Designing a minibinder for an (S)-ureidoglycine aminohydrolase cupin protein

The target is an (S)-ureidoglycine aminohydrolase cupin domain-containing protein from Pseudomonadota.

Target sequence: MAIKKFGTYKAPNVAPITEDLDWWTPVEGKPTMKTWIENATADGQYLTGYWEATPGSYRVTYGVDEFIHMFEGKVTLTADGEAPQHFQAGDTFQIEKGWTGIWKTEETVRKCFAIRVS

Starting binder sequence: RPLSEPLQQLLAILFYLAYKGGPDKVDEFSREFAKVDIDDPEAIARLFERMFPDSPSIRRYLRLFEKQIRAEQ

The predicted pose of the binder on its target:
């Protein structure tokens, strides 16, 4: 059992994933993303890291719960059939499994995240 | 025997890519992964290949994972 120190969100300790997430469908603009998985448990039930996304919109359905803290940027999250919700640097929130809607990055987002599957 | 650190890092990426799928696929994958020996990297690779045959990102990292397995043999 140990304390694992991550890099910072500006200088992560691992190489990024720069490929598009297969399940996130671009629907506005030319958004891109990068993901850094700083840690995962051996059984894959708890993942933590950093994420960056440039302006644009994706359609997404969440298959897991995700804890989010935003270091930088602005995002608008619009669940299907609901009013948009706005988040910005300094905000902390969680997206729950089953959430379906539009992720609109309005200003480049840099966040940390935690995903716990069960 | 636990997976090597390079294999653990690639597996973390593979978990992340799988979990960004929809809830039905994630639920199915989670049930199937619970049956796999987490110290058996070839069994892990076969599961990802079976569950995500049409994912370009998973295929890319799975090839790297399989290459790393062979490099350690």
């Amino acid at each position: 059992m140990a304390i694992k120190k991550f890099g910072t969100y500006k200088a992560p300790n691992v190489a990024p994933i720069t490929e598009d997430l297969d399940w996130w469908t671009p629907v506005e603009g030319k958004p891109t993303m990068k993901t850094w998985i700083e840690n995962a448990t051996a059984d894959g039930q708890y993942l933590t890291g950093y994420w960056e996304a440039t302006p644009g919109s994706y359609r997404v359905t969440y298959g897991v719960d995700e804890f989010i803290h935003m270091f930088e940027g602005k995002v608008t999250l619009t669940a299907d059939g609901e009013a948009p919700q706005h988040f910005q640097a300094g905000d902390t929130f969680q997206i729950e499994k089953g959430w379906t809607g539009i992720w609109k990055t309005e200003e480049t987002v840099r966040k940390c995240f935690a995903i716990r599957v069960s | 025997r636990p997976l090597s650190e390079p294999l653990q890092q690639l597996l973390a990426i593979l978990f992340y890519l799988a979990y960004k799928g929809g809830p039905d696929k994630v639920d199915e994958f989670s049930r199937e992964f619970a049956k796999v020996d987490i110290d058996d990297p070839e069994a892990i690779a076969r599961l990802f290949e079976r569950m995500f045959p049409d994912s370009p990102s998973i295929r890319r990292y799975l090839r790297l994972f399989e290459k790393q397995i062979r490099a350690e043999q």

All structures and outcomes here come from computed predictions of the interface, and none from measured binding.

Problem. The first design changes G to Y at position 21, ending helix 1, and R to N at position 60, in helix 4. G21 makes a backbone hydrogen bond with target G63, and R60 a salt bridge with target E19. How does it compare with the start?

Solution. It ranks far worse, and the start remains the incumbent. No reliable binding pose emerges. Crowding where glycine sat or the loss of positive charge could be responsible.

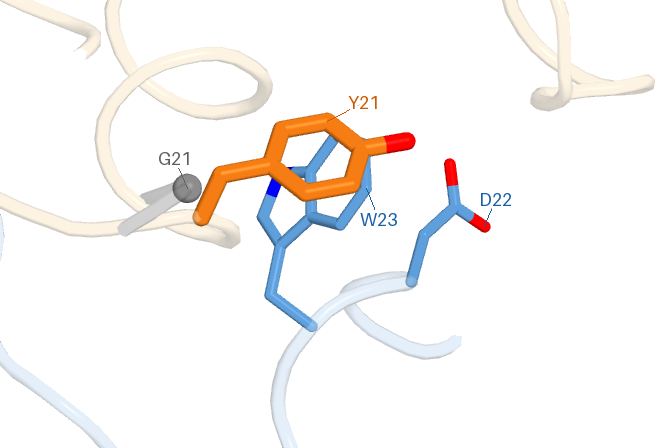
G to Y at position 21, overlaid on the earlier pose near target D22 and W23, with the old side chain gray, the new one orange and target residues blue. Only one of the repeated predictions is pictured each time, with dashes for its possible hydrogen bonds; the discussion ignores those that don't recur across predictions.

Problem. Consider L to M at position 11, in helix 1, and Y to F at position 61, in helix 4. L11 grazes target A42, while Y61 hydrogen bonds to target E19. What happens?

Solution. The modelled interface deteriorates sharply. M11 still grazes A42, F61 only brushes target I17, and binder R60 stops packing against E19. Removing the hydroxyl may loosen helix 4, though neither mutation is tested alone.

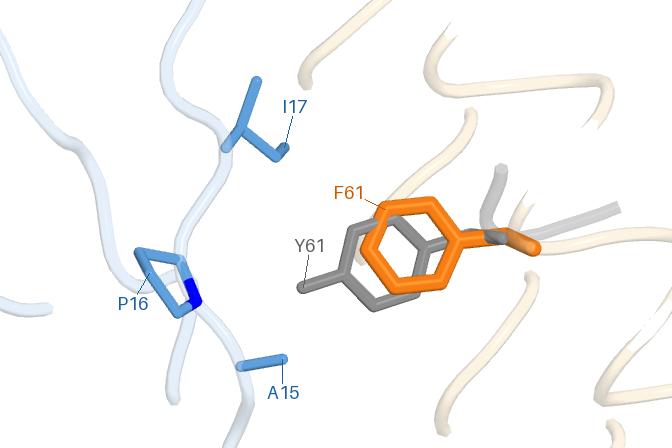
Y to F at position 61 near target A15, P16 and I17, with the old binder overlaid on the new pose.

Problem. Next come K to M at position 20, in helix 1, and D to N at position 24, in helix 2. K20 touches target L21 and pairs with target E66; D24 has no lasting contact. What is the effect?

Solution. Predicted affinity rises, making this the incumbent. M20 nestles among target L21, W24, Y62 and I115, while N24 grazes target W23. This largely nonpolar pocket probably suits methionine better than a buried charge, although N24 may contribute.

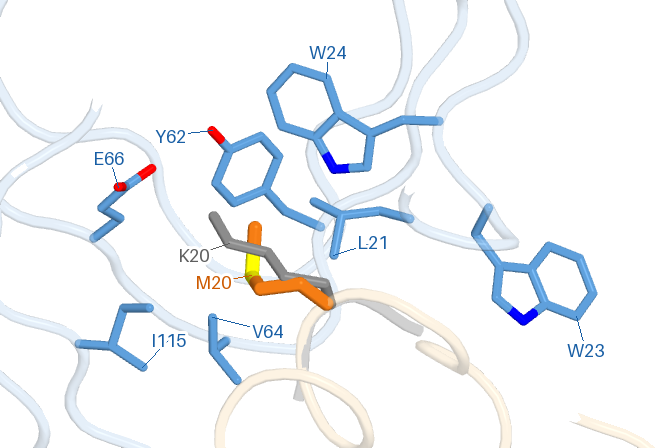
K to M at position 20, with target L21, W24, Y62, E66 and I115.

Problem. Take G to R at position 21 and R to T at position 60. G21 now bonds through its backbone to target W23, and R60 pairs with target E19. How does this design rank?

Solution. Far worse than the incumbent. R21 finds a salt bridge with target D22, but T60 holds nothing and the binder shifts. As in the first design, the glycine and the positive charge at 60 go together, so their roles cannot be separated.

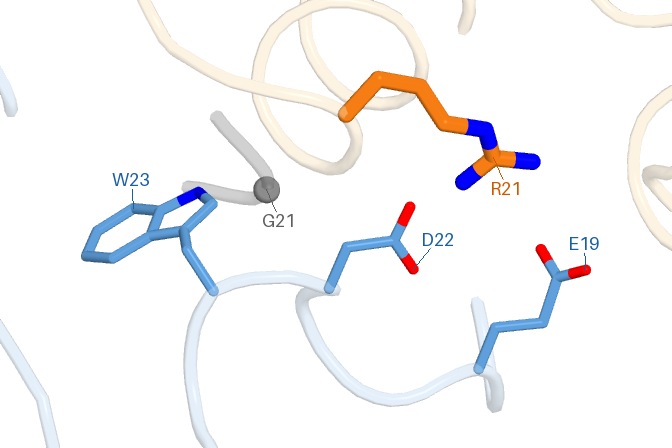
G to R at position 21, with target E19, D22 and W23.

Problem. A design carries Q to E at position 9, in helix 1, and S to T at position 57, in helix 4. Q9 touches target V14 and bonds to the backbone of target I37; S57 skims target E19 and D22. Does the ranking move?

Solution. Hardly: the pair is predicted to be tolerated, and the incumbent stays. E9 loses its contacts, while T57 packs against E19 and hydrogen bonds to D22. Gains and losses may cancel.

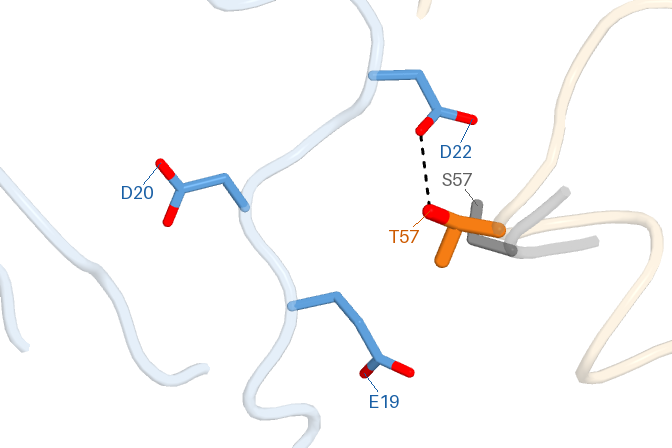
S to T at position 57, with target E19, D20 and D22.

Problem. What follows from F to Y at position 15, in helix 1, and P to A at position 56, in helix 4? F15 rests on target D43, G44 and L47, and P56 brushes target D22.

Solution. Predicted affinity is about level, so neither is kept. Y15 preserves the packing and adds a hydrogen bond to the backbone of target A42, while A56 makes no stable contact. The new bond may merely replace one to water.

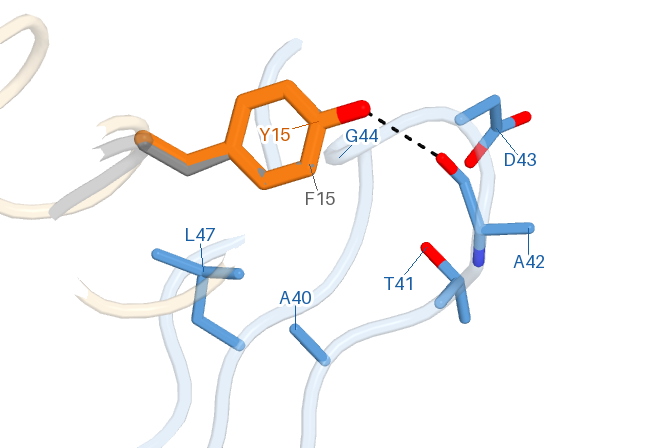
F to Y at position 15, with target A42, D43, G44 and L47.

Problem. Now try I to E at position 13, in helix 1, and R to K at position 60. I13 lies against target I17, and R60 pairs with target E19. What is predicted?

Solution. The modelled interface improves, and both mutations join the incumbent. E13 and K60 keep the old contacts, and binder L17 takes over from Y16 in packing against target I17. These small changes do not clearly explain the gain.

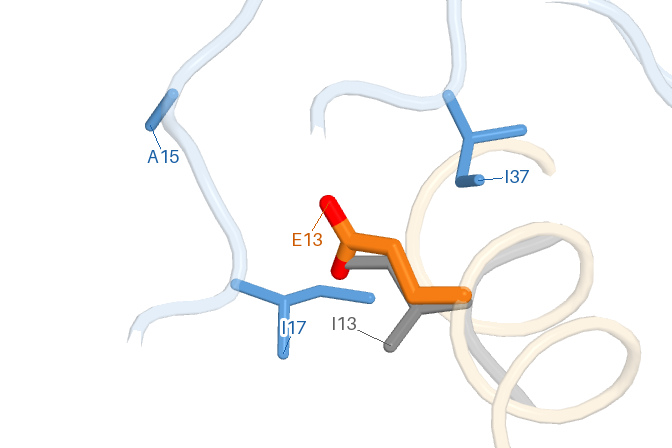
I to E at position 13, with target A15, I17 and I37.

Problem. This design has Y to W at position 16, in helix 1, and F to W at position 33, in helix 2. Y16 sits among target L21, T35, I37, L47, F113 and I115, hydrogen bonding to T35. F33 touches target D43. How do larger rings fare?

Solution. They are predicted to be tolerated, without displacing the incumbent. W16 keeps the T35 bond and reaches target W51, and W33 bonds to the D43 backbone. The hydrophobic pocket on the target's strands apparently accepts either large aromatic at 16.

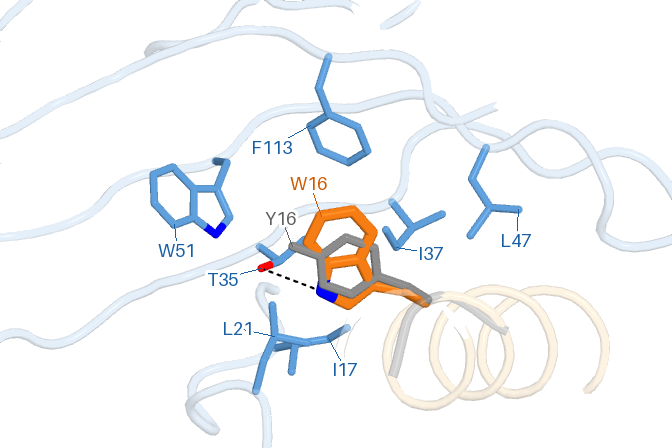
Y to W at position 16, with target L21, T35, I37, W51 and F113.

Problem. Consider D to T at position 27, in helix 2, and Y to E at position 61. D27 forms a salt bridge with target K97, and Y61 now leans on target I17. What results?

Solution. The design ranks about the same and is set aside. T27 only grazes K97 and E61 has no steady partner. Both old contacts seem dispensable here, perhaps offset by new backbone bonds to target D22 and W23.

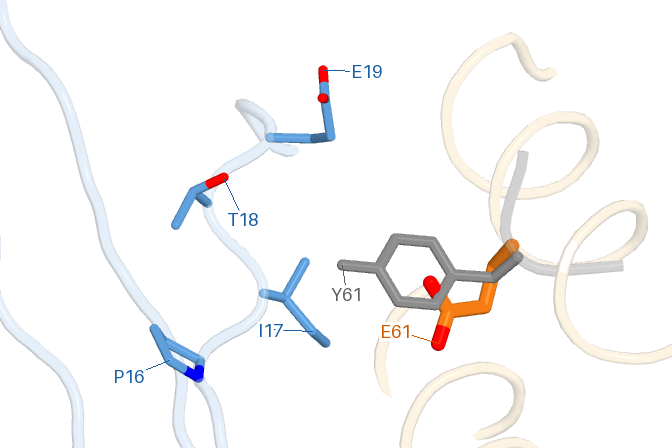
Y to E at position 61, with target I17, T18 and E19.

Problem. What about Q to F at position 9 and K to A at position 60? Q9 contacts target V14 and I37, and K60 pairs with target E19.

Solution. The pair is predicted to be severely damaging, and the binder cannot be placed with confidence. Glutamate at 9 was tolerated, whereas every design with an uncharged residue at 60 does badly. That points to the lost charge, though the bulk of F9 may also matter.

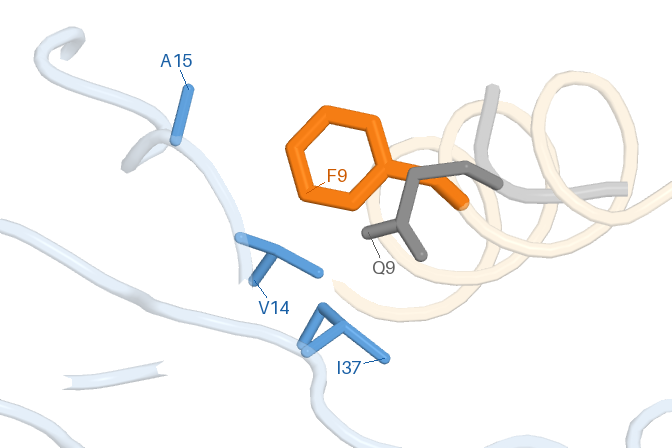
Q to F at position 9, overlaid on the earlier pose near target V14, A15 and I37.

Problem. The next mutations are A to E at position 12, in helix 1, and Y to I at position 61. A12 touches target I37, and Y61 target I17. How does the design do?

Solution. Predicted affinity falls steeply. E12 trades I37 for target N39, A40 and a salt bridge with target K4, and I61 loses contact. Three other helix 1 contacts disappear, suggesting that glutamate disturbs a close fit, though I61 may share the blame.

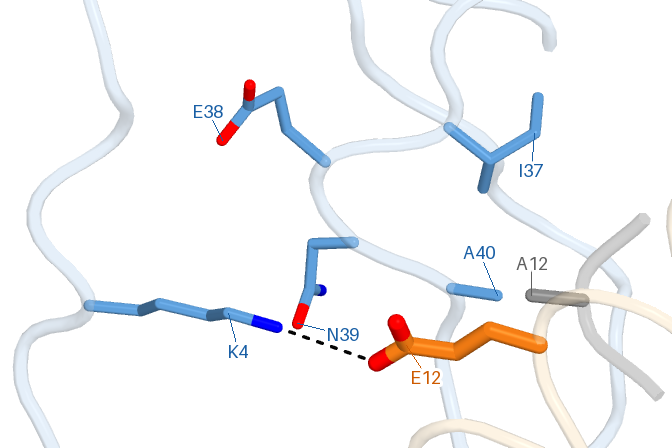
A to E at position 12, with target K4, I37, N39 and A40.

Problem. Take E to F at position 13 and D to R at position 27. E13 lies against target I17, and D27 pairs with target K97. What is the outcome?

Solution. The design ranks much worse. F13 touches target I17 and I37, binder L17 loses its contact, and R27 has no partner. Since threonine at 27 was tolerated, repulsion from K97 or crowding by F13 seems likelier than the missing salt bridge alone.

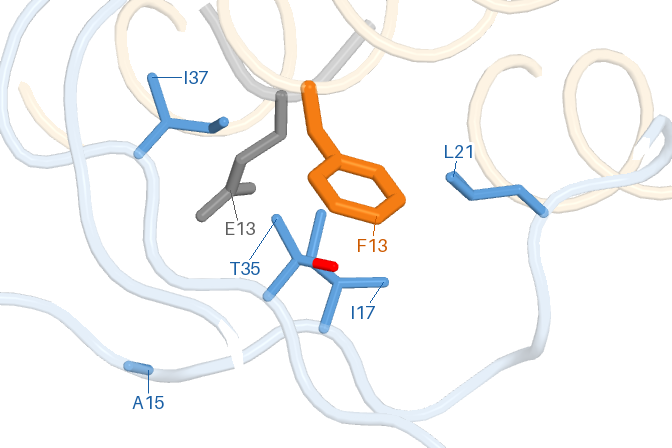
E to F at position 13, with target I17, L21 and I37.

Problem. A design combines I to R at position 38, in a loop, with Y to H at position 61. I38 skims target A42, and Y61 touches target I17. What changes?

Solution. Predicted affinity barely moves, and the incumbent stands. R38 reaches target D43, and H61 hydrogen bonds to target E19 as binder K60 loses its salt bridge there. One polar partner for E19 may be replacing another.

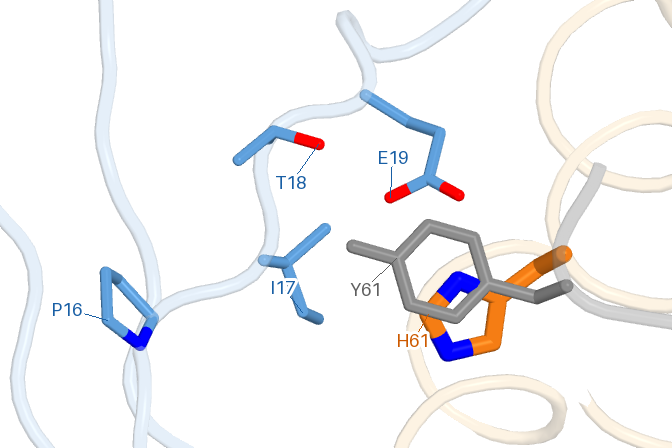
Y to H at position 61, with target I17, T18 and E19.

Problem. Now try E to A at position 13 and P to E at position 56. E13 touches target I17, and P56 brushes target D22. Where does this rank?

Solution. It ranks worse. A13 still touches I17 and E56 has no stable contact, while binder Q9 and L17 lose theirs. Alanine may support helix 1's packing less well, or E56 may be repelled by the acidic target loop.

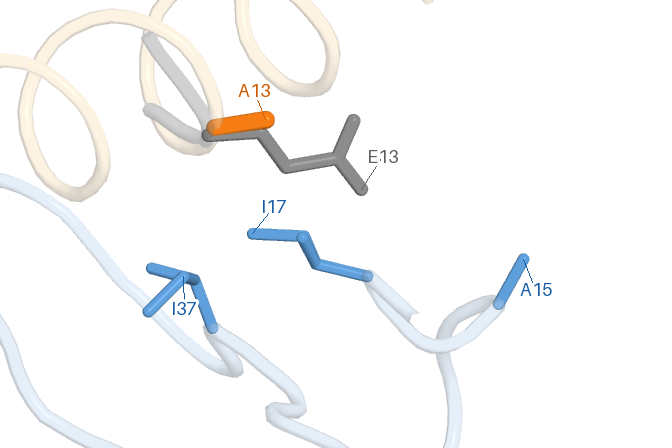
E to A at position 13, with target A15, I17 and I37.

Problem. Consider Y to L at position 16 and S to R at position 55, in a loop. Y16 fills the hydrophobic pocket around target I37 and F113, and S55 hydrogen bonds to target D22. What happens?

Solution. The modelled interface deteriorates greatly. R55 gains a salt bridge with D22, but L16 reaches only target L21, I37 and L47, and the binder moves. Leucine probably underfills the pocket, and R55 may add to the shift.

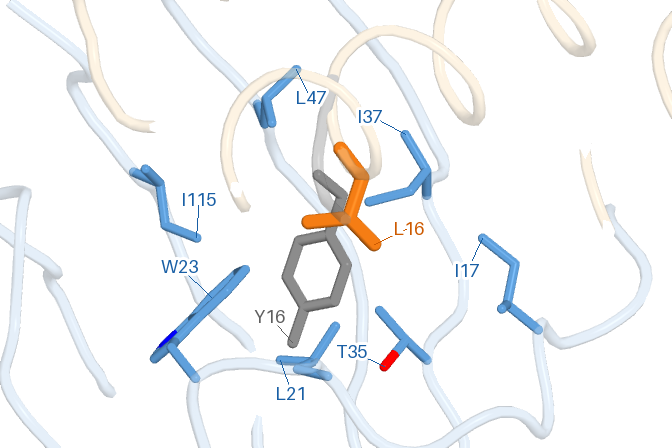
Y to L at position 16, with target L21, T35, I37, L47 and I115.

Problem. What comes of Y to Q at position 16 with M to V at position 20? Y16 occupies its pocket, and M20 touches target L21, W24, Y62 and I115.

Solution. Predicted affinity drops a long way. In a shifted pose, Q16 retains only target I37, and V20 moves to target I17, E19 and D22. Shrinking both side chains probably leaves too little nonpolar surface to seat the helix.

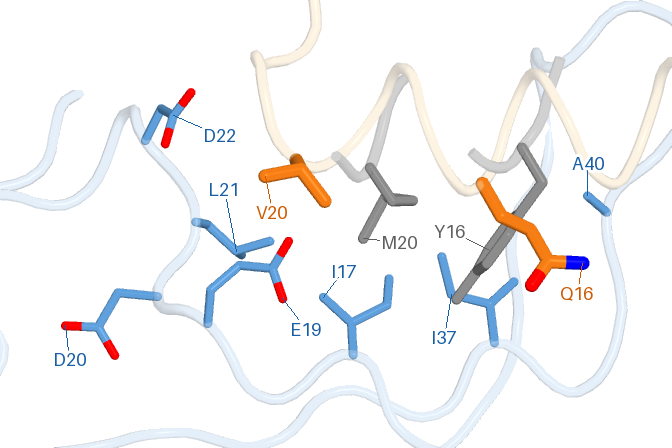
Y to Q at position 16 and M to V at position 20 near target I17, E19, D22 and I37, with the old binder overlaid on the new pose.

Problem. Take F to L at position 15 and G to H at position 22, in the loop after helix 1. F15 rests on target D43, G44 and L47, and G22 grazes target W23. How does the design fare?

Solution. The pair is predicted to be advantageous and enters the incumbent. L15 only skims G44 and L47, and binder Y16 loses its bond to target T35, but H22 packs against and hydrogen bonds to target D22. That new hold may outweigh the losses, though neither mutation is isolated.

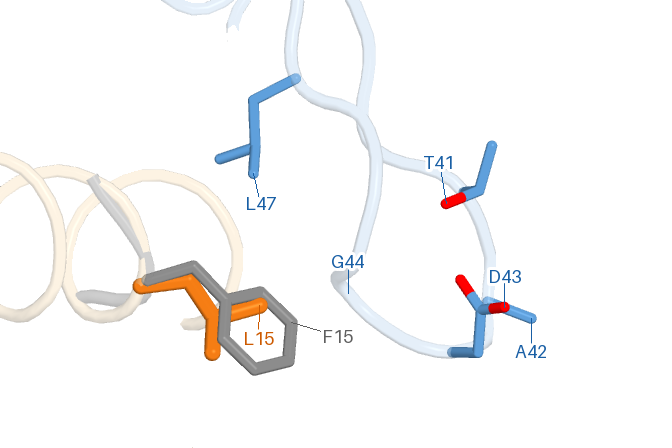
F to L at position 15, with target D43, G44 and L47.

Problem. Consider Y to L at position 16 with Y to F at position 61. Y16 now touches target L21, T35, I37 and F113, and Y61 target I17. What is predicted?

Solution. The design ranks worse and is dropped. L16 swaps L21 for target L47, and F61 still touches I17. The contacts explain little, although both mutations also appeared in earlier designs that lost ground.

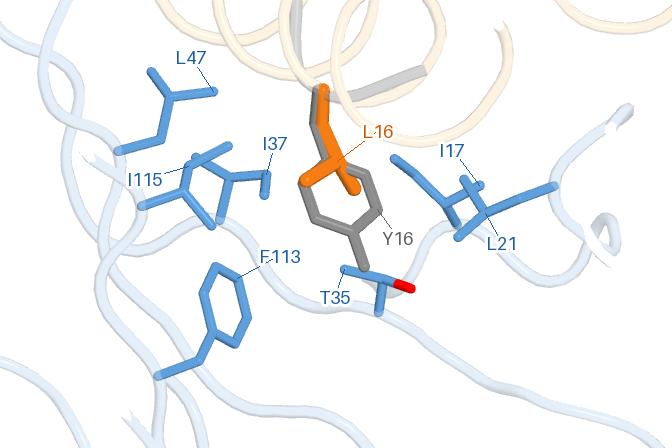
Y to L at position 16, with target L21, T35, I37, L47 and F113.

The best design is the incumbent carrying E13, L15, M20, H22, N24 and K60. It ranks far better than the start, and its interface is predicted with confidence.

Final binder sequence: RPLSEPLQQLLAELLYLAYMGHPNKVDEFSREFAKVDIDDPEAIARLFERMFPDSPSIRKYLRLFEKQIRAEQ

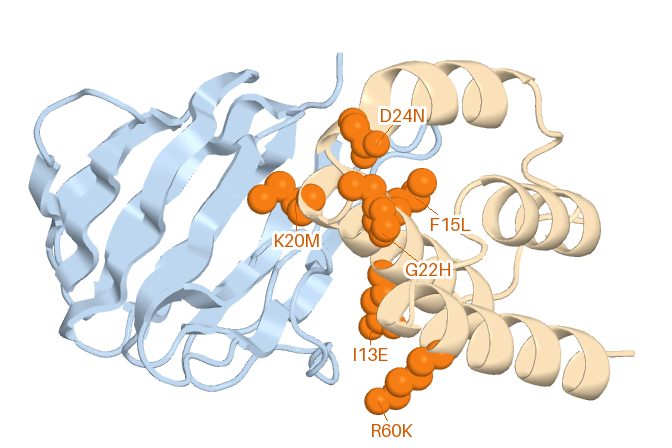
The final complex, with the target pale blue, the binder pale orange and side chains that differ from the start as orange spheres.

Because mutations came in pairs, the lessons for single positions are inferences. The predictions favor a hydrophobic center on helix 1: a large aromatic at 16 against target L21, T35, I37 and F113, methionine at 20 against target L21, Y62 and I115, and a small residue at 12 beside target I37. Glycine at 21 keeps the backbone near target W23. Toward the target's acidic loop they favor a positive side chain at 60 for E19, and hydrogen bonding partners for D22, such as histidine at 22, serine at 55 and serine or threonine at 57. Position 61 fares best with tyrosine or another polar residue, and 15 accepts leucine or an aromatic.

The predictions disfavor shrinking the side chains at 16 and 20, enlarging those at 12 and 21, removing the charge at 60, and placing a positive residue at 27 opposite target K97. A new salt bridge does not appear to compensate for unseating helix 1.